Researcher: The target is a bacterial nucleoid-associated protein of the YbaB/EbfC family.

Target sequence: MGIFDKIKDINEMRKQAKQIEMTLATVSVSGSSSGSKIKITMDGNQKIQSVEVSPDIAGDKAEIARHIRSALEDLFKQHKKILQSKFGGMMQ

Starting nanobody: QVQLQESGGGLVQAGGSLRLSCAASGSISSNYVITWYRQAPGKQREWVATMNSGGLKGYASSVEGRFTLSRDNAKNTVYLQMNSLKPEDTAVYYCNLLQRNRDYWGQGTQVTVSS

This is the structural model for those sequences.
Amino acid sequence: MGIFDKIKDINEMRKQAKQIEMTLATVSVSGSSSGSKIKITMDGNQKIQSVEVSPDIAGDKAEIARHIRSALEDLFKQHKKILQSKFGGMMQ
Amino acid sequence: QVQLQESGGGLVQAGGSLRLSCAASGSISSNYVITWYRQAPGKQREWVATMNSGGLKGYASSVEGRFTLSRDNAKNTVYLQMNSLKPEDTAVYYCNLLQRNRDYWGQGTQVTVSS
């Protein structure tokens, strides 16, 4: 395998990566805390699109931090599901 | 909610041209991706070309320079112009629309390139 074959392989990988990035940019993923006090939305490339805080959110610093953690955990759980749904066969 | 109809496939001699169409009906989002895939008998489906709603395009190395994406927004139709066709381009070609977190597929159209 010569250097020109390696260059073609790298170019094909770049093209496939670009296609995947374009596809994931159209996907929307959200995670919420219990009671939907905090909702975080991002695209499939993990670019944050919005953070929504309920006007009736209350509690001390620790309680609010718990809502943030819960929303993030749910968000990344949902992101994993979308990746598996879209690319499970390819991502073996 | 959305239906895709592919057309334009057929039998063509090597070196010839075909234009595939993917017409979408129903509610089309302002944020979508259209992707062409192909699958030859006994092979896995492979990516051919992709275009997003902003008009950004990408092509697989095997077709770049020979295949061109275009669209007609008034008809909600995406075209795949296939020039300089080779026998290895023989496959069923599938159109996929991704919008609102859902994939929509056409039934496929057969392209056969004779040597």
């Amino acid at each position: 395998m010569g250097i020109f074959d390696k260059i073609k392989d790298i170019n094909e990988m770049r093209k496939q990566a670009k296609q995947i990035e374009m596809t994931l940019a159209t996907v929307s993923v959200s995670g919420s805390s219990s009671g939907s006090k905090i909702k975080i939305t991002m695209d499939g490339n993990q670019k944050i699109q919005s953070v929504e805080v309920s006007p009736d959110i209350a509690g001390d610093k620790a309680e609010i931090a718990r809502h943030i953690r819960s929303a993030l955990e749910d968000l990344f759980k949902q992101h994993k599901k979308i990746l598996q749904s879209k690319f499970g066969g390819m991502m073996q | 909610q959305v239906q895709l109809q592919e057309s334009g496939g057929g039998l063509v001699q090597a070196g010839g041209s075909l234009r595939l169409s993917c017409a979408a009906s129903g509610s089309i989002s302002s944020n979508y991706v259209i992707t062409w895939y192909r699958q030859a008998p006994g092979k896995q489906r492979e990516w051919v070309a992709t275009m997003n709603s902003g008009g950004l395009k990408g092509y697989a190395s095997s077709v770049e320079g020979r295949f061109t994406l275009s669209r007609d927004n008034a008809k909600n139709t995406v075209y795949l112009q296939m020039n300089s066709l080779k026998p290895e381009d023989t496959a069923v070609y599938y159109c996929n629309l991704l919008q609102r977190n859902r994939d929509y597929w056409g039934q496929g159209t057969q392209v056969t390139v004779s040597s």

Modeller: All structures and binding outcomes here are computed predictions, not measurements.

Researcher: The first nanobody mutant has Y to A at position 59 and L to N at position 98. What happens?

Modeller: Y59 in CDR2 grazes target K15, while L98 in CDR3 rests against target T23 and K86. The pair is expected to reduce affinity sharply, leaving no reliable pose. Lost nonpolar packing may be responsible, but neither edit is isolated.

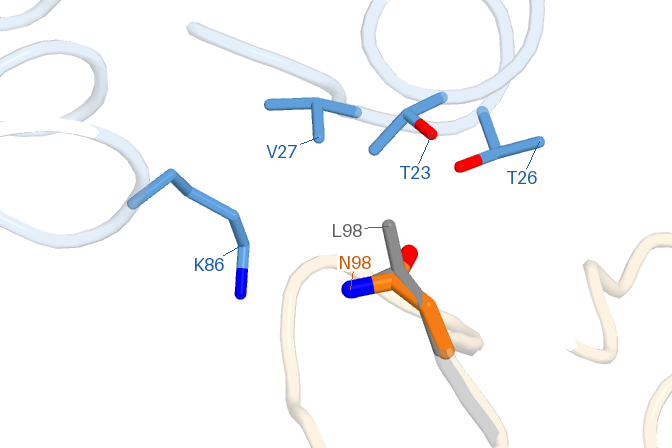
L to N at position 98, old side chain gray and new orange, with target T23 and K86 in blue. Each close-up shows one of several predicted models, with close polar atoms joined by dashes; some don't hold up in repeat predictions, and the text doesn't count them.

Researcher: And N to M at position 52 with N to R at position 101?

Modeller: Binder N52 lies against target M22, and binder N101 hydrogen-bonds to target S28's backbone. This is expected to reduce affinity greatly. No clear placement emerges; perhaps the longer side chains fit poorly.

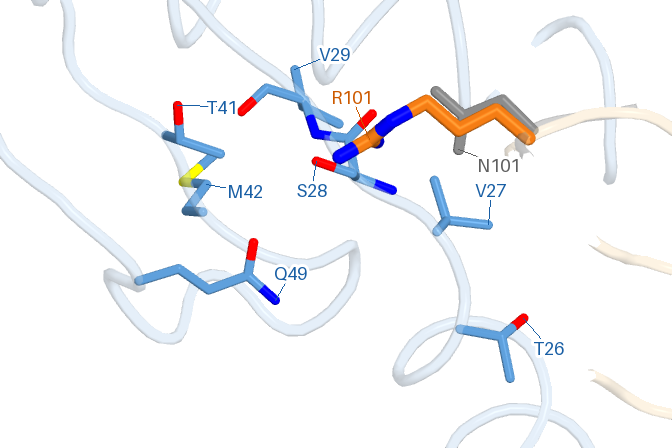
N to R at position 101, with target V27 and S28.

Researcher: N to T at position 31 and G to Y at position 54?

Modeller: N31 in CDR1 brushes target T26; G54 in CDR2 has no lasting contact. Together they are expected to reduce affinity severely. The pose becomes uncertain, which those sparse contacts don't explain.

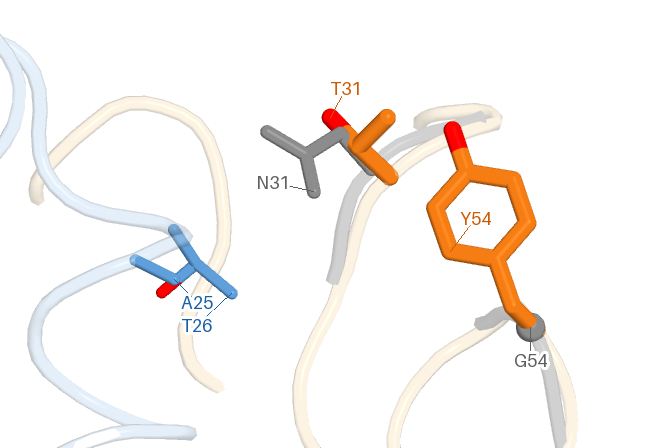
N to T at position 31 and G to Y at position 54, with target A25 and T26.

Researcher: What about N to F at position 101 alone?

Modeller: Replacing the amide bonded to target S28 is expected to reduce affinity steeply. The complex is unresolved, plausibly because a phenyl ring cannot supply that hydrogen bond.

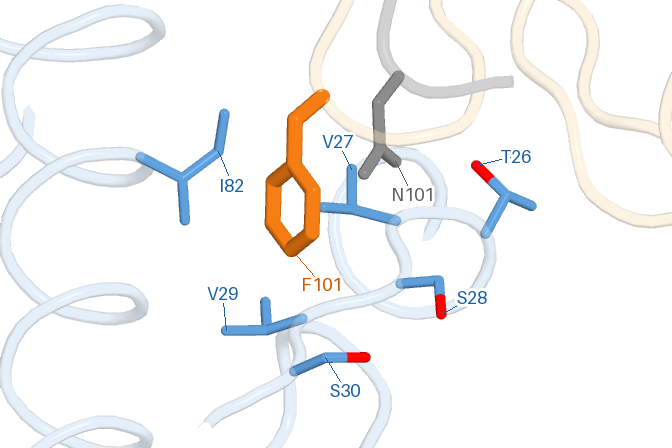
N to F at position 101, with target S28 and I82.

Researcher: L to V at position 56?

Modeller: This CDR2 leucine leans on target M22. Valine is expected to reduce affinity greatly, with no dependable pose. In this design, covering that methionine may require leucine's reach.

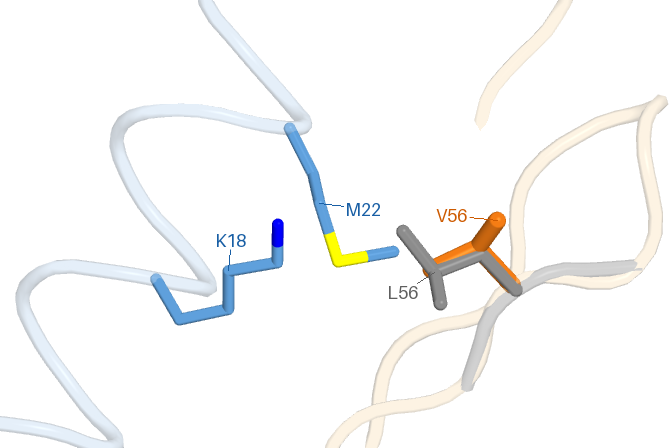
L to V at position 56, with target K18 and M22.

Researcher: L to K at position 56 plus G to P at position 58?

Modeller: The leucine meets target M22; the glycine has no steady partner. These edits are expected to reduce affinity sharply. Docking is uncertain, and either the charge or proline's rigidity could be responsible.

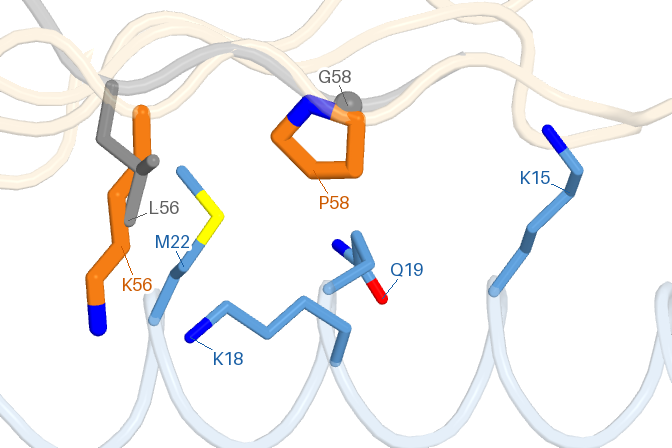
L to K at position 56 and G to P at position 58, with target K18 and M22.

Researcher: How does L to W at position 98 fare?

Modeller: The leucine sits against target T23 and K86. Tryptophan is expected to reduce affinity heavily. No convincing pose remains, perhaps because the ring is too bulky here.

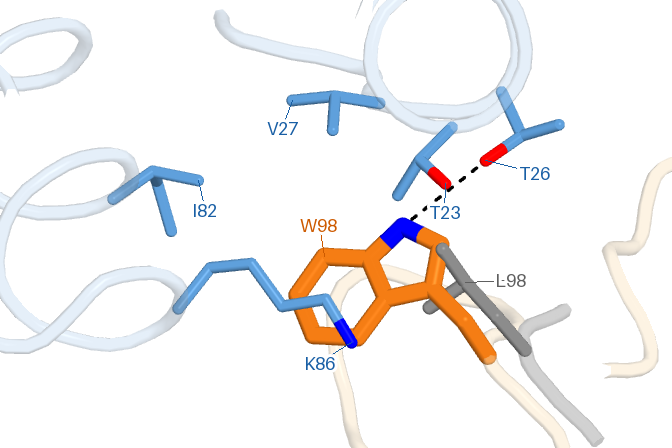
L to W at position 98, with target T23 and K86.

Researcher: L to D at position 56 with N to L at position 101?

Modeller: The original residues contact target M22 and S28, respectively. The combination is expected to reduce affinity greatly, with no settled pose. Losing the side-chain hydrogen bond could suffice; aspartate's share is unknown.

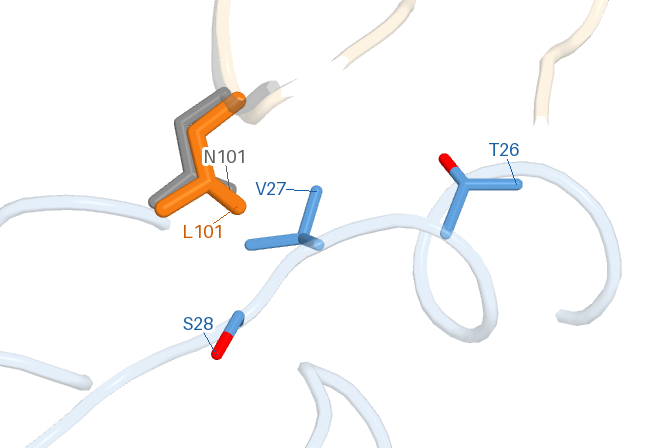
N to L at position 101, with target V27 and S28.

Researcher: V to I at position 33 and N to T at position 52?

Modeller: V33 in CDR1 touches target T26, and binder N52 touches target M22. This mutant is expected to reduce affinity severely. Its placement is unreliable; added bulk or branching may crowd the target helix.

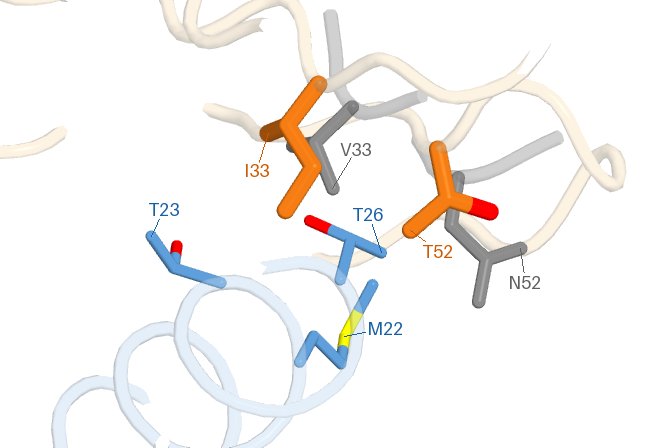
V to I at position 33 and N to T at position 52, with target M22 and T26.

Researcher: G to W at position 58 and R to V at position 102?

Modeller: Neither original residue contacts the target consistently. The pair is expected to enhance affinity, making this the best design so far. Binder W58 spreads across target K15, K18, Q19 and M22 and hydrogen-bonds to K15's backbone. Binder Y59 gains a backbone hydrogen bond to that lysine, while binder V102 only skims target K86. The indole probably helps by covering the nonpolar stretches of those long side chains, though the edits aren't tested separately.

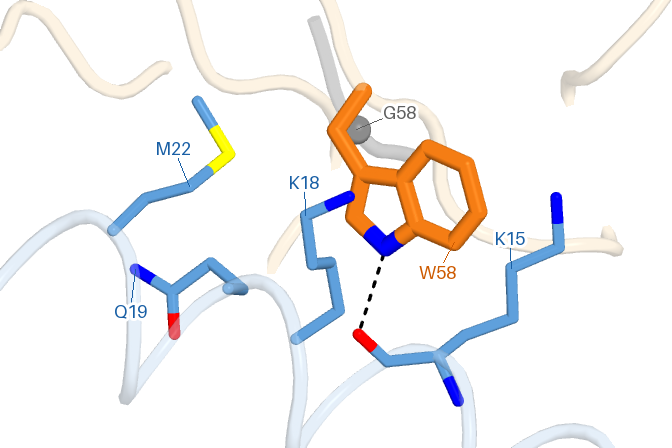
G to W at position 58, with target K15, K18, Q19 and M22.

Researcher: Keeping both, what about T to I at position 50?

Modeller: This CDR2 threonine now touches target Q19 and M22. Isoleucine is expected to enhance affinity and is carried forward. It keeps both contacts, and its greater hydrophobicity likely suits the methionine. The gain comes despite lost hydrogen bonds from binder Y59 to target K15 and binder S61 to target E12.

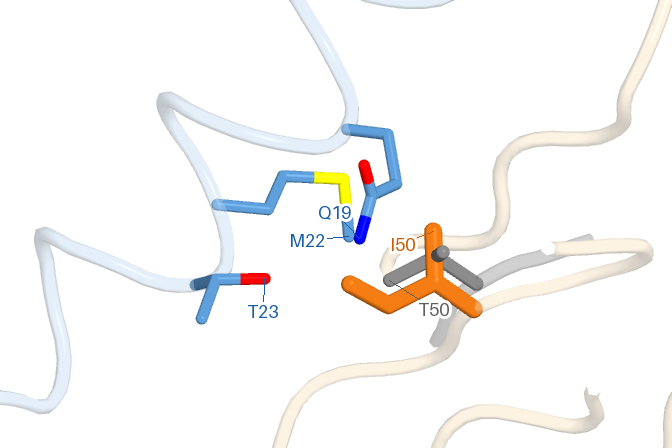
T to I at position 50, with target Q19 and M22.

Researcher: M to V at position 51 with L to M at position 56?

Modeller: Both original residues meet target M22, the methionine only faintly. The edits are expected to reduce affinity sharply. No trustworthy pose results, and the contacts don't reveal why.

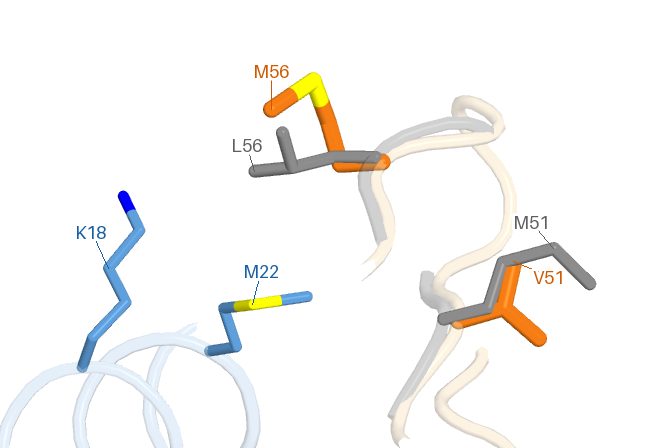
M to V at position 51 and L to M at position 56, with target K18 and M22.

Researcher: L to I at position 98?

Modeller: Here the leucine lightly touches target T23, T26, V27 and K86. Its isomer is expected to reduce affinity greatly, leaving the pose undefined. Since size is unchanged, branching nearer the backbone may be the problem.

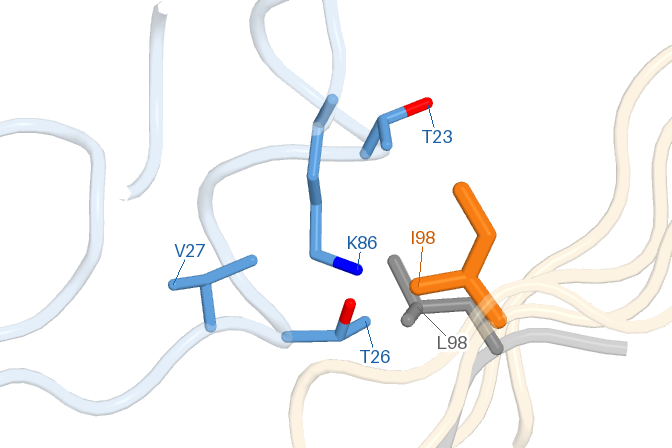
L to I at position 98, with target T23, T26, V27 and K86.

Researcher: V to A at position 33 and L to D at position 56?

Modeller: The valine rests on target T26, the leucine on target M22. Together the edits are expected to enhance affinity, so both join the best design so far. Alanine keeps its contact, while aspartate hardly reaches the methionine. Alanine may let the helix sit more comfortably, and with binder I50 and W58 covering target M22, leucine may have become dispensable. Neither edit can be credited alone.

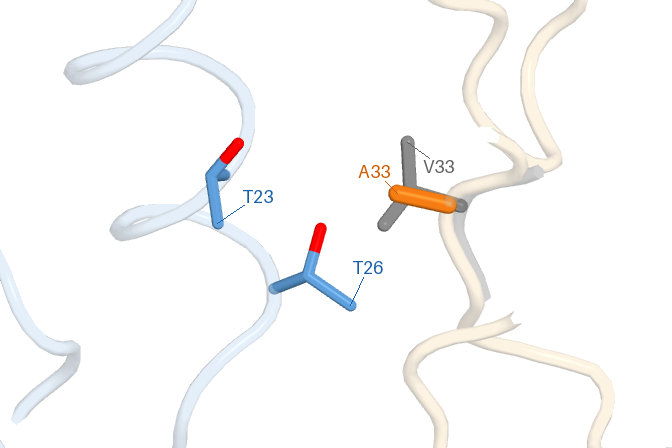
V to A at position 33, with target T23 and T26.

Researcher: What does Y to Q at position 32 do?

Modeller: This CDR1 tyrosine just grazes target T26. Glutamine is expected to reduce affinity steeply, with no clear binding arrangement. So faint a contact doesn't explain that; the ring might support the loop.

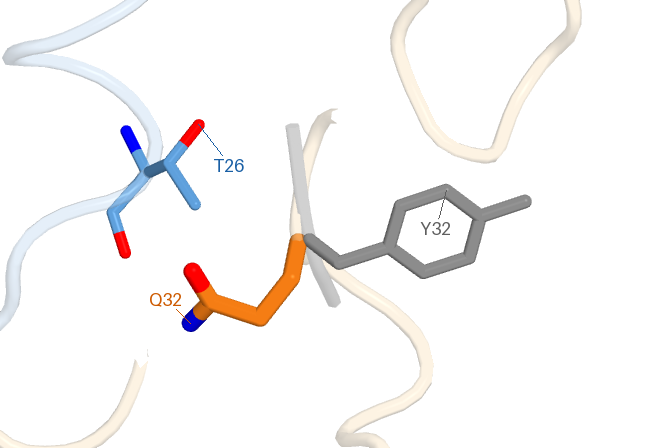
Y to Q at position 32, with target T26.

Researcher: L to I at position 98 together with V to D at position 102?

Modeller: The leucine now presses against target T23 and T26, and the valine skims target K86. This is expected to reduce affinity. Isoleucine only brushes target T23, T26 and V27, aspartate scarcely meets the lysine, and binder A33 loses its packing against target T26. A looser fit seems likely, with no salt bridge to compensate.

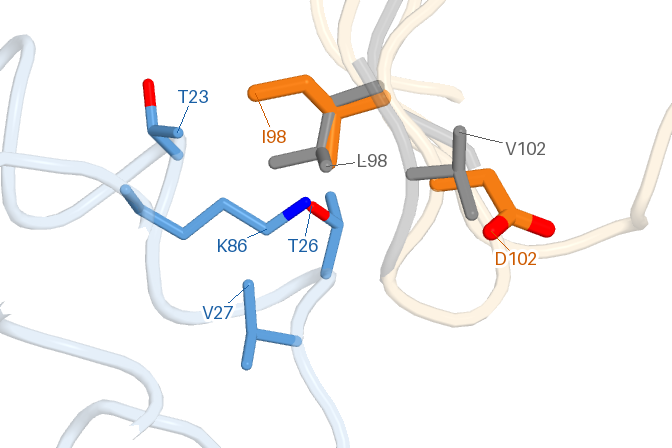
L to I at position 98 and V to D at position 102, with target T23, T26 and K86.

Researcher: N to V at position 101 and V to A at position 102?

Modeller: The asparagine hydrogen-bonds to target S28's backbone, touches target I82 and bonds through its own backbone to target K86, which binder V102 grazes. The pair is expected to reduce affinity. The I82 and K86 contacts survive, and binder L98 gains target V27, but the S28 bond disappears, probably the main cost.

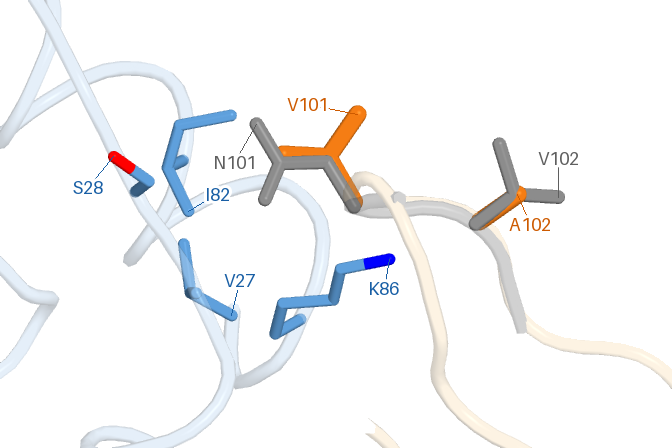
N to V at position 101 and V to A at position 102, with target S28, I82 and K86.

Researcher: A to Y at position 33?

Modeller: The alanine sits against target T26. Tyrosine is expected to reduce affinity severely. No credible pose remains, suggesting too little room for a ring.

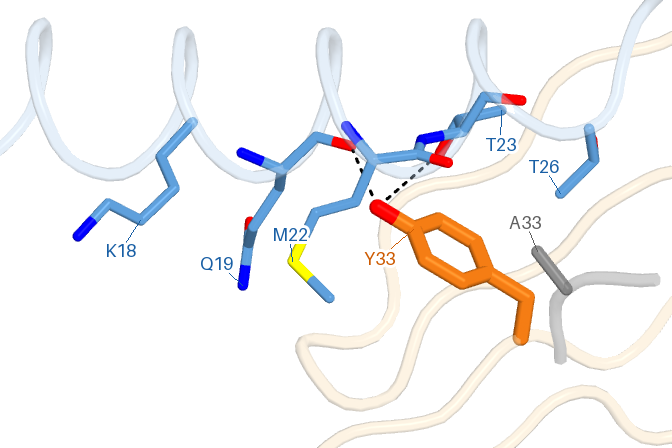
A to Y at position 33, with target M22, T23 and T26.

Researcher: Which design is best overall?

Modeller: The nanobody carrying A33, I50, D56, W58 and V102. That combination is expected to enhance affinity greatly over the start, and its interface is confidently predicted.

Final sequence: QVQLQESGGGLVQAGGSLRLSCAASGSISSNYAITWYRQAPGKQREWVAIMNSGGDKWYASSVEGRFTLSRDNAKNTVYLQMNSLKPEDTAVYYCNLLQRNVDYWGQGTQVTVSS

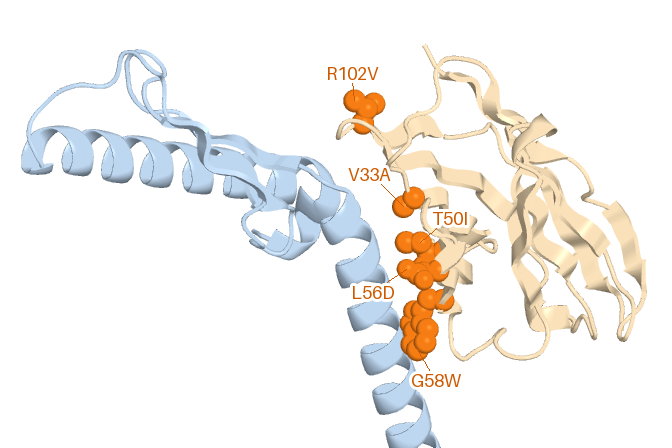
The whole final complex, target pale blue and binder pale orange, with changed side chains as orange spheres.

Researcher: What does this target want from a binder?

Modeller: The predictions favor covering the target's helical face from K15 to T26. On the binder, that means large aromatics at W47 and W58, hydrophobic I50, compact N52, small A33 and leucine's particular shape at L98. Polar anchors flank that packing: binder N101 hydrogen-bonds to target S28's backbone, while acidic binder E64 and D103 form salt bridges with target K15 and K86, respectively.

They disfavor bulk at binder position 33 and replacing binder Y32, L98 or N101. Position 56 seems to depend on its surroundings: aspartate is accepted alongside A33, I50 and W58, whereas even valine fares badly in the starting design.